Client: The target is a PemK/MazF family toxin from Finegoldia: MNNSSKEWSIYKVRFPYYNSKTNRIDYKSRPFLIIKEADNKFPKDYNALPVSKITDRSRRHVKYDVEINNNDYPNLNLTQPISFIRIHKMQTVNEKDLYAAIVTDIDAEYPDLVANIKLLIEEYYTNFK

The starting antibody Fv is: VH: QVQLQESGPGLVKPSETLSLTCTVSGFSTSSNAWHWVRQAPGKGLEWLGVIFHPGRTVYNTPFTSRLTISVDTSKNQFSLKLSSVTAADTAVYYCARLGNSPDQHWGQGTLVTVSS VL: EIVLTQSPDFQSVTPKEKVTITCRASQSIGKRLHWYQQKPDQSPKLLIKHASRLQSGIPSRFSGSGSGTDFTLTINSLEAEDAATYYCQQNYKPPYTFGQGTKLEIK

Here is the predicted structure of the unmutated complex.
Amino acid sequence: MNNSSKEWSIYKVRFPYYNSKTNRIDYKSRPFLIIKEADNKFPKDYNALPVSKITDRSRRHVKYDVEINNNDYPNLNLTQPISFIRIHKMQTVNEKDLYAAIVTDIDAEYPDLVANIKLLIEEYYTNFK
Amino acid sequence: QVQLQESGPGLVKPSETLSLTCTVSGFSTSSNAWHWVRQAPGKGLEWLGVIFHPGRTVYNTPFTSRLTISVDTSKNQFSLKLSSVTAADTAVYYCARLGNSPDQHWGQGTLVTVSS
Amino acid sequence: EIVLTQSPDFQSVTPKEKVTITCRASQSIGKRLHWYQQKPDQSPKLLIKHASRLQSGIPSRFSGSGSGTDFTLTINSLEAEDAATYYCQQNYKPPYTFGQGTKLEIK
């Protein structure tokens, strides 16, 4: 069943930026895969991985950018033909900035994808050089 | 329309290498994860390992020194090699696509007998 | 390694009765448990994924429940074609172990 902590769901996450054309703080959104709660305080912080279209191929990591072909993963509800889950780019997002669920509980639908992501997270974040 | 079919020798001598190939049609082996499972006669199912695109493998603990799973995307196949076999490796071997769609797909299974 | 223990190993059942098969995991696995049906000389067939999600084409007399360590497969009103061996499998972490199986036959 669903995890009430939002783990293994993809959300649109709102990020502020300064818009020099309007001289104000505006917002843009990016999809993030929620991995785990970072703390237990409300509103909660989550550790999450960005889901990105990588148009500059020189910025693609051969191992830690997990390619998502939309034809293979239709129930992730992603809009790009090819997206990447960026293992090496984990960041903290706050619950207040999660404003639209794209898909919930991908571990129920795509357990092999989730298993691979877990193994890559473990490899990347425990093998500091 | 995804179909998986195991192929390879049905008889392997002790101490030799068991080698099987799974031919995939209706889906590309360049994505997803591809599993091998076996079943000794009259026994339960035993998970052997998985290969994740583009080549990461995870093997069941007893097999880590003997098992190799690989993929050949140009032929749309993935393979199993099990070295140093004994009679205990006699089983029906299944290839499978298990955990990345609403449906699972299994091969029909192929019996491999280890005997001199 | 996560050990799955099924109960019973074997059951002989009268048609139209309710059948319950249990699977106990050696550690908590959330809901990451699948149920399979296997008939002689056939590949396993997925019945239920994620503890309780009935798969397309599977009769509604099959249901699954549980989380954590204790899981149940239920067949409400057994049919003759349900004679088979049933397996649970965890997909929480590798190795993705199976239970030892439950053989179900018709009286």

Where does it sit?

Consultant: Mainly on the target's helical stretch from Asp107 to Glu123, and on Asp72. All structures and binding effects here are computed, not measured. H: and L: mark the binder's heavy and light chains, each numbered sequentially; unprefixed residues are the target's.

Client: True or false: H:histidine 53 to glutamine with H:asparagine 100 to histidine costs binding.

Consultant: False; predicted binding improves, and this design becomes the template. In CDR-H3, H:His100 keeps the Tyr110 contact, adds packing against Tyr73 and hydrogen-bonds to the Asp72 backbone. Neighbouring H:Ser101 gains contacts with Asn75 and Tyr110. H:Gln53 only grazes Asn116, like its predecessor, though neither mutation is tested alone.

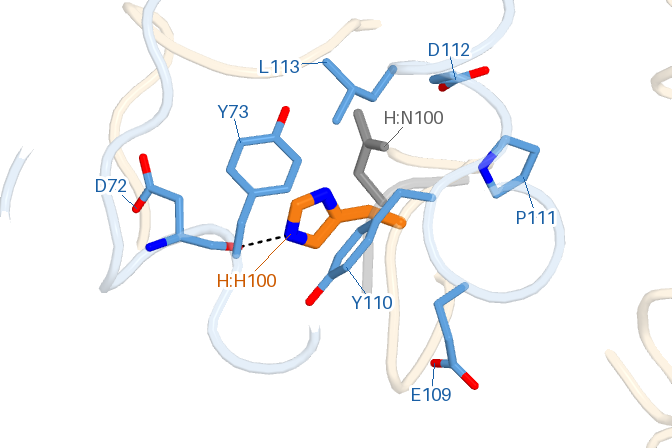
H:asparagine 100 to histidine, old side chain gray and new orange, with the target's Asp72, Tyr73 and Tyr110 in blue. In every panel, a dashed line is a polar contact in that particular model; the text follows the consensus of the predictions, so the two can differ.

Client: Does H:serine 31 to threonine, with H:leucine 98 to glycine and H:glycine 99 to proline, make a better binder than the template?

Consultant: No, a far poorer one is predicted, with no reliable pose. The H:Gly99 backbone hydrogen-bonds to Asp112 in the template. Proline lacks an amide hydrogen and restricts the loop, which may disrupt that arrangement.

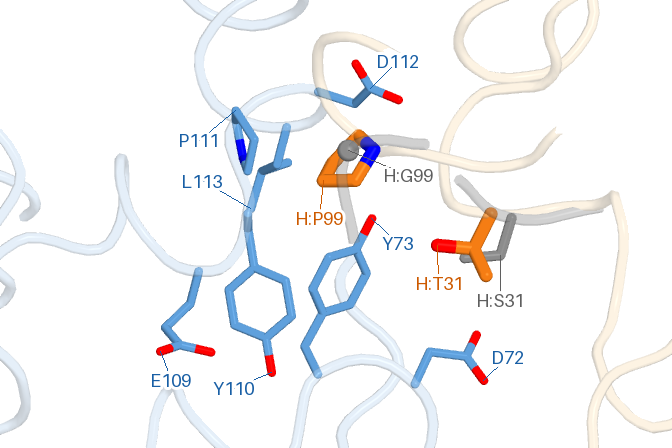
H:glycine 99 to proline and H:serine 31 to threonine, laid onto the template's pose near Asp112 and Asp72.

Client: Do H:phenylalanine 52 to leucine, L:arginine 53 to serine and L:asparagine 91 to proline improve or spoil binding?

Consultant: They are predicted to spoil it. In CDR-H2, the smaller H:Leu52 keeps Asp112, Ala115 and Asn116 but misses Leu119. L:Ser53 gives up arginine's salt bridges to Asp105 and Glu109, and the bond between the H:Gly99 and Asp112 backbones also goes.

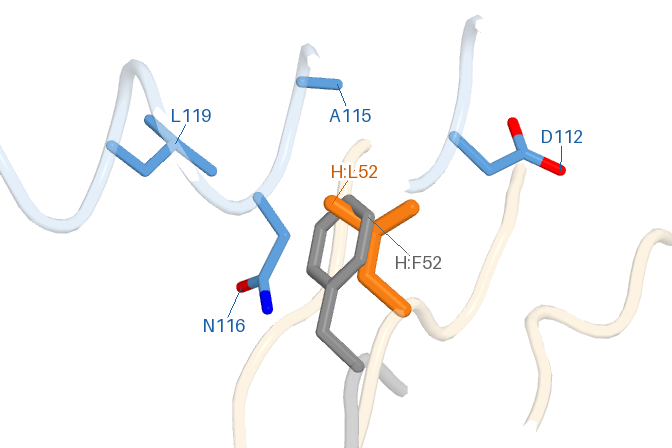
H:phenylalanine 52 to leucine, beside Ala115, Asn116 and Leu119.

Client: True or false: H:serine 31 to threonine, H:glycine 99 to tyrosine and L:asparagine 91 to tyrosine cost binding.

Consultant: True, the predicted loss is large. H:Thr31 preserves the bond to Asp72, but H:Tyr99 rests against Pro111 and Asp112 without glycine's backbone bonds. L:Tyr91 also presses on Pro111, so the rings may crowd each other.

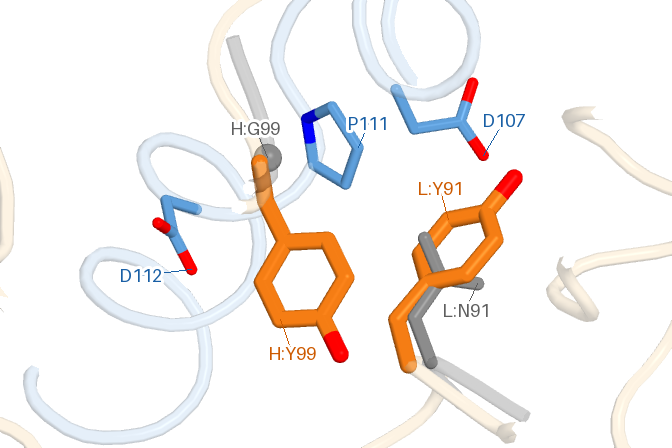
H:glycine 99 to tyrosine and L:asparagine 91 to tyrosine, near Pro111 and Asp112.

Client: Is a design with H:alanine 33 to arginine, H:histidine 100 to methionine and L:lysine 49 to methionine better?

Consultant: No, its computed binding is much poorer, and its placement uncertain. Arginine may not fit where little H:Ala33 meets Asp112, despite the favorable charge. The methionine side chains cannot reproduce H:His100's hydrogen bond or the salt bridge from framework L:Lys49 to Glu109.

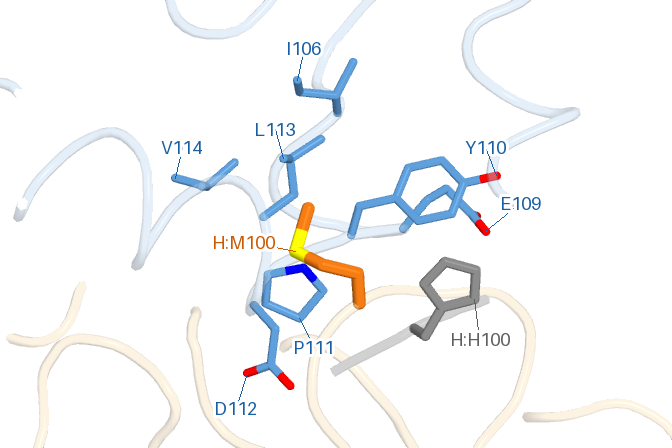
H:histidine 100 to methionine, overlaid on the template's pose near Tyr110 and Asp112.

Client: Do H:glycine 99 to tyrosine and L:histidine 50 to isoleucine help or hurt?

Consultant: Seemingly neither: predicted binding is about level, so the template stays. This time H:Tyr99 packs against Pro111 and Asp112 with the backbone bonds intact, so a ring can fit. L:Ile50 touches Ala108 as histidine does. Lost contacts from H:Ser101 and L:Lys49 may offset the added packing.

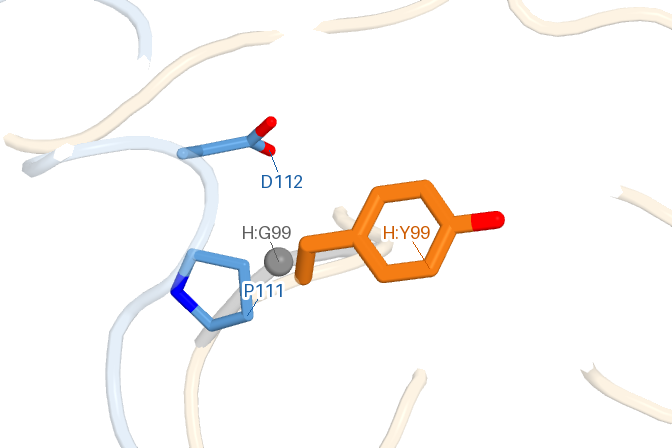
H:glycine 99 to tyrosine, beside Pro111 and Asp112.

Client: True or false: H:alanine 33 to threonine, L:arginine 53 to asparagine and L:tyrosine 96 to valine weaken binding.

Consultant: True, modelled binding drops. H:Thr33 still meets Asp112, but L:Asn53 in CDR-L2 loses the bridges to Asp105 and Glu109, and L:Val96 loses a faint touch on Ala115. H:Ser101 sheds contacts too, and gains in CDR-H1 and CDR-H2 apparently don't compensate.

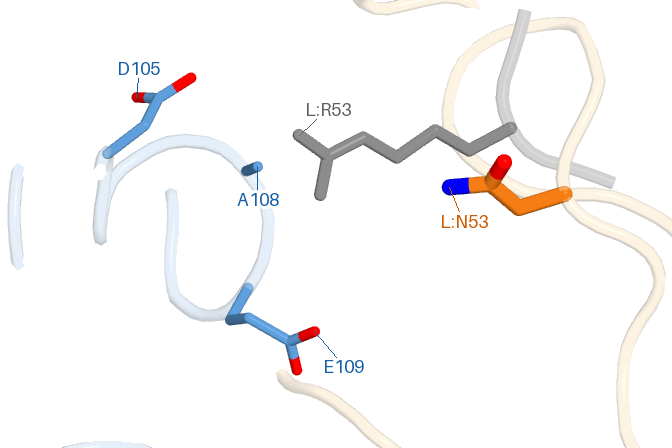
L:arginine 53 to asparagine, near Asp105, Ala108 and Glu109.

Client: Does combining H:phenylalanine 27 to leucine, H:alanine 33 to glutamine and H:histidine 35 to glycine beat the template?

Consultant: No, it is expected to bind far worse, and no clear pose emerges. In the template's CDR-H1, H:Phe27 lies against Asp72, while H:Ala33 touches Asp112 and H:His35 hydrogen-bonds to it. Removing that bond while adding bulk nearby plausibly unsettles the fit around Asp112.

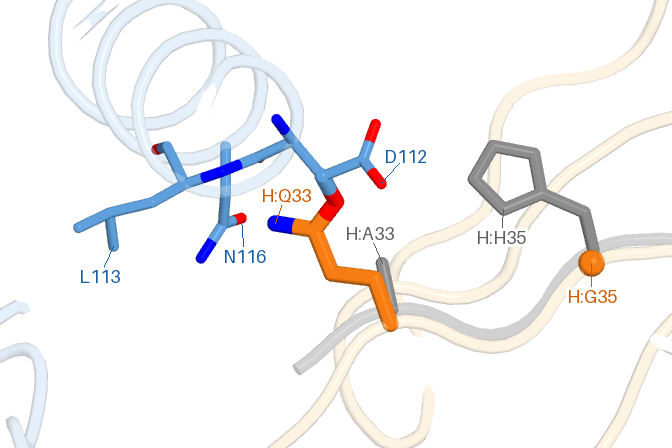
H:alanine 33 to glutamine and H:histidine 35 to glycine, near Asp112 and Asn116.

Client: Do H:arginine 56 to lysine, H:leucine 98 to aspartate and L:asparagine 91 to aspartate improve or spoil things?

Consultant: They spoil predicted binding badly, leaving no dependable pose. The aspartates replace residues that skim Asp112 and Pro111, so this acidic surface may repel them. Lysine keeps the charge of H:Arg56, but perhaps not its reach to Leu119 and Glu123.

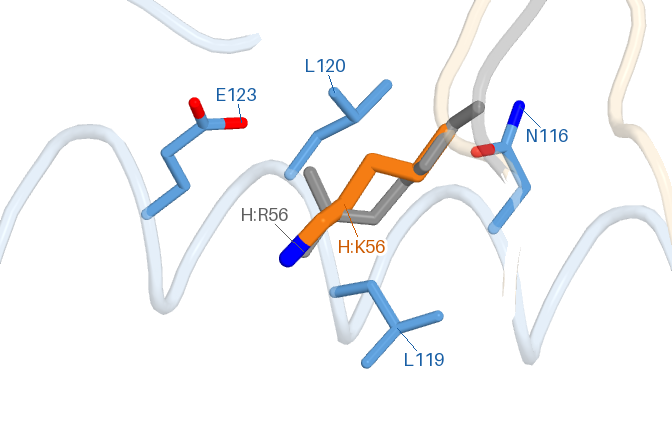
H:arginine 56 to lysine, near Leu119 and Glu123.

Client: True or false: H:phenylalanine 27 to tyrosine with H:glycine 99 to valine sacrifices binding.

Consultant: True, a great deal in the prediction, and the new contacts are unresolved. Tyrosine adds just a hydroxyl to the ring by Asp72. Valine branches close to the backbone and might distort the loop's bonds to Asp112, but either mutation could be responsible.

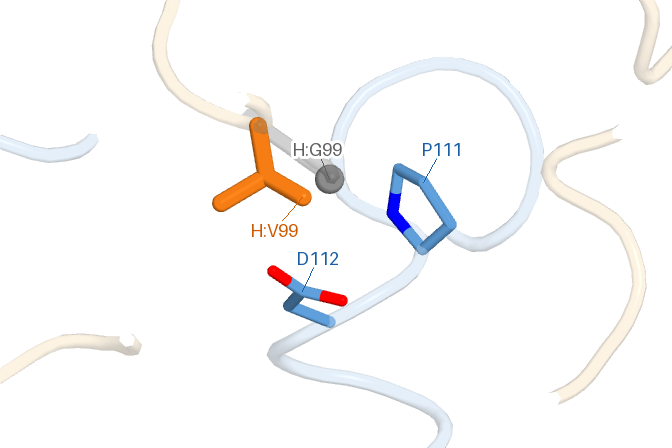
H:glycine 99 to valine, beside Pro111 and Asp112.

Client: Is the binder better with H:phenylalanine 52 to arginine, H:glutamine 53 to serine and L:arginine 32 to lysine?

Consultant: No, it is predicted to be far poorer, without a trustworthy pose. A charge probably suits Ala115 and Leu119 less than H:Phe52's hydrophobic ring, and lysine may alter L:Arg32's salt bridge to Asp107.

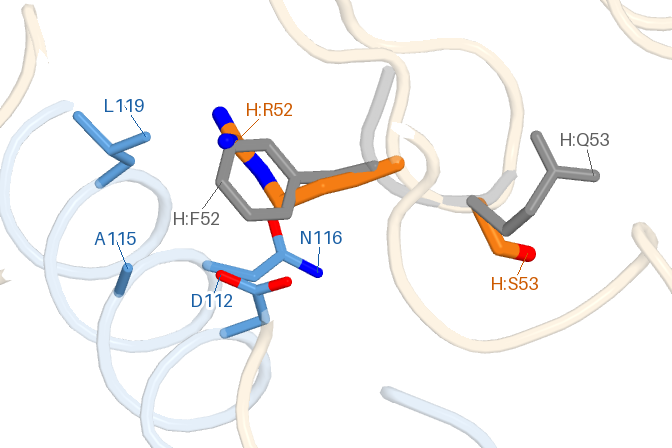
H:phenylalanine 52 to arginine and H:glutamine 53 to serine, laid onto the template's pose near Asn116 and Leu119.

Client: Do H:phenylalanine 52 to leucine and H:glutamine 53 to leucine strengthen or weaken binding?

Consultant: They are expected to weaken it. H:Leu52 again misses Leu119, and here Asp112 too. H:Leu53 gains a backbone hydrogen bond to Asn116, but H:Ser101 lets go of Asn75, and L:Lys49 of Glu109.

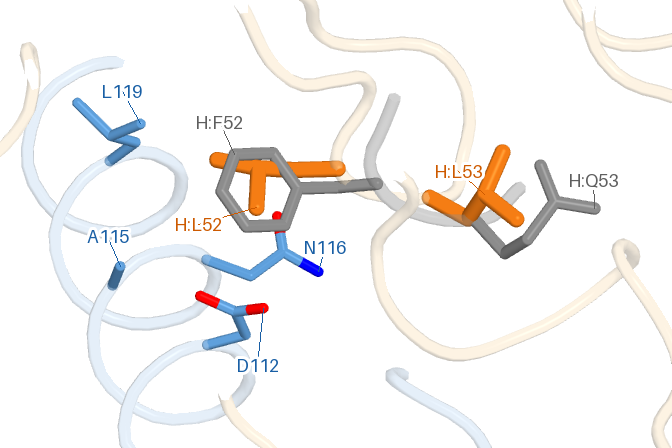
H:phenylalanine 52 to leucine and H:glutamine 53 to leucine, near Asp112, Asn116 and Leu119.

Client: True or false: H:phenylalanine 27 to methionine, H:phenylalanine 52 to valine and H:serine 101 to asparagine cost binding.

Consultant: True, computed binding falls sharply, and the design cannot be placed with confidence. The rings against Asp72 and the Ala115 helix both disappear, and asparagine may be too large for H:Ser101's hydrogen-bonded fit against Glu109.

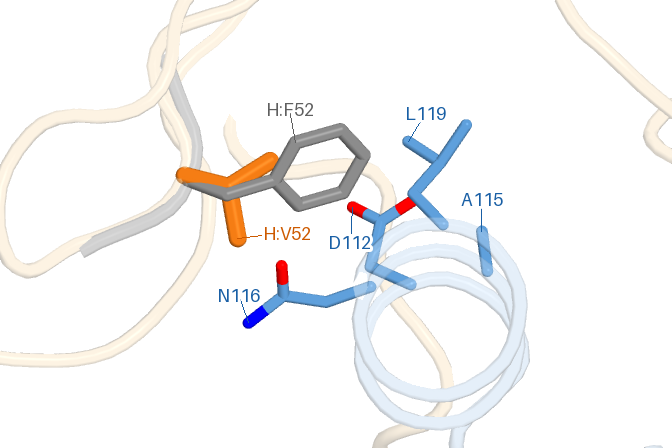
H:phenylalanine 52 to valine, overlaid on the template's pose near Ala115 and Leu119.

Client: Do H:tryptophan 34 to isoleucine, H:glycine 99 to phenylalanine and H:histidine 100 to asparagine give a better binder?

Consultant: Yes, it is predicted to bind better and becomes the template. H:Phe99 adds packing against Pro111 and Asp112 while keeping glycine's backbone bonds. The restored H:Asn100 stays on Tyr110, trading histidine's bond to Asp72 for bonds to Tyr73 and the Asp112 backbone. CDR-H1 contacts shift: H:Phe27 and H:Ser31 release Asp72, H:Ser28 engages it and Asn69, and H:Ser30 reaches Glu67. Neither H:Trp34 nor H:Ile34 steadily touches the target, so contacts don't explain that mutation's role.

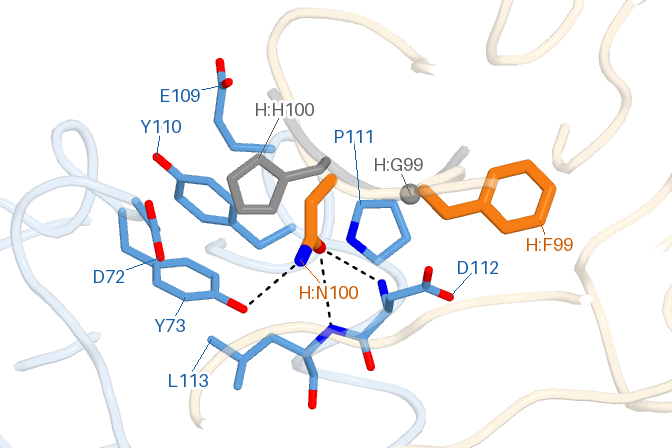
H:histidine 100 to asparagine and H:glycine 99 to phenylalanine, near Tyr73, Tyr110, Pro111 and Asp112.

Client: Which design is best overall?

Consultant: That one, predicted to bind far better than the start, with a confidently modelled interface. It differs by H:Ile34, H:Gln53 and H:Phe99: VH: QVQLQESGPGLVKPSETLSLTCTVSGFSTSSNAIHWVRQAPGKGLEWLGVIFQPGRTVYNTPFTSRLTISVDTSKNQFSLKLSSVTAADTAVYYCARLFNSPDQHWGQGTLVTVSS VL: EIVLTQSPDFQSVTPKEKVTITCRASQSIGKRLHWYQQKPDQSPKLLIKHASRLQSGIPSRFSGSGSGTDFTLTINSLEAEDAATYYCQQNYKPPYTFGQGTKLEIK

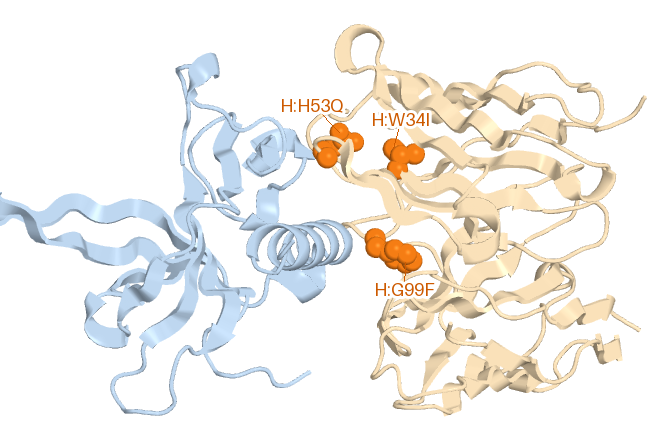
The final complex, target pale blue and binder pale orange, with side chains that differ from the start as orange spheres.

Client: What does this target want from a binder?

Consultant: The predictions favor surrounding Asp112 with small H:Ala33, hydrogen-bonding H:His35 and the backbone of H:Phe99, whose ring also covers Pro111. They favor compact polar residues at H:Asn100 and H:Ser101 for Tyr73 and Glu109, CDR-H1 serines for Glu67 to Asp72, and aromatic H:Phe52 reaching Leu119. Positive H:Arg56 and L:Arg32 pair with Glu123 and Asp107. Both designs replacing L:Arg53 fare worse, although its bridges are absent from the final interface.

They disfavor shrinking or charging H:Phe52, enlarging H:Ala33, proline or valine in place of H:Phe99, paired rings at Pro111, and new acids near Asp112. Because the mutations come in groups, each preference remains an inference.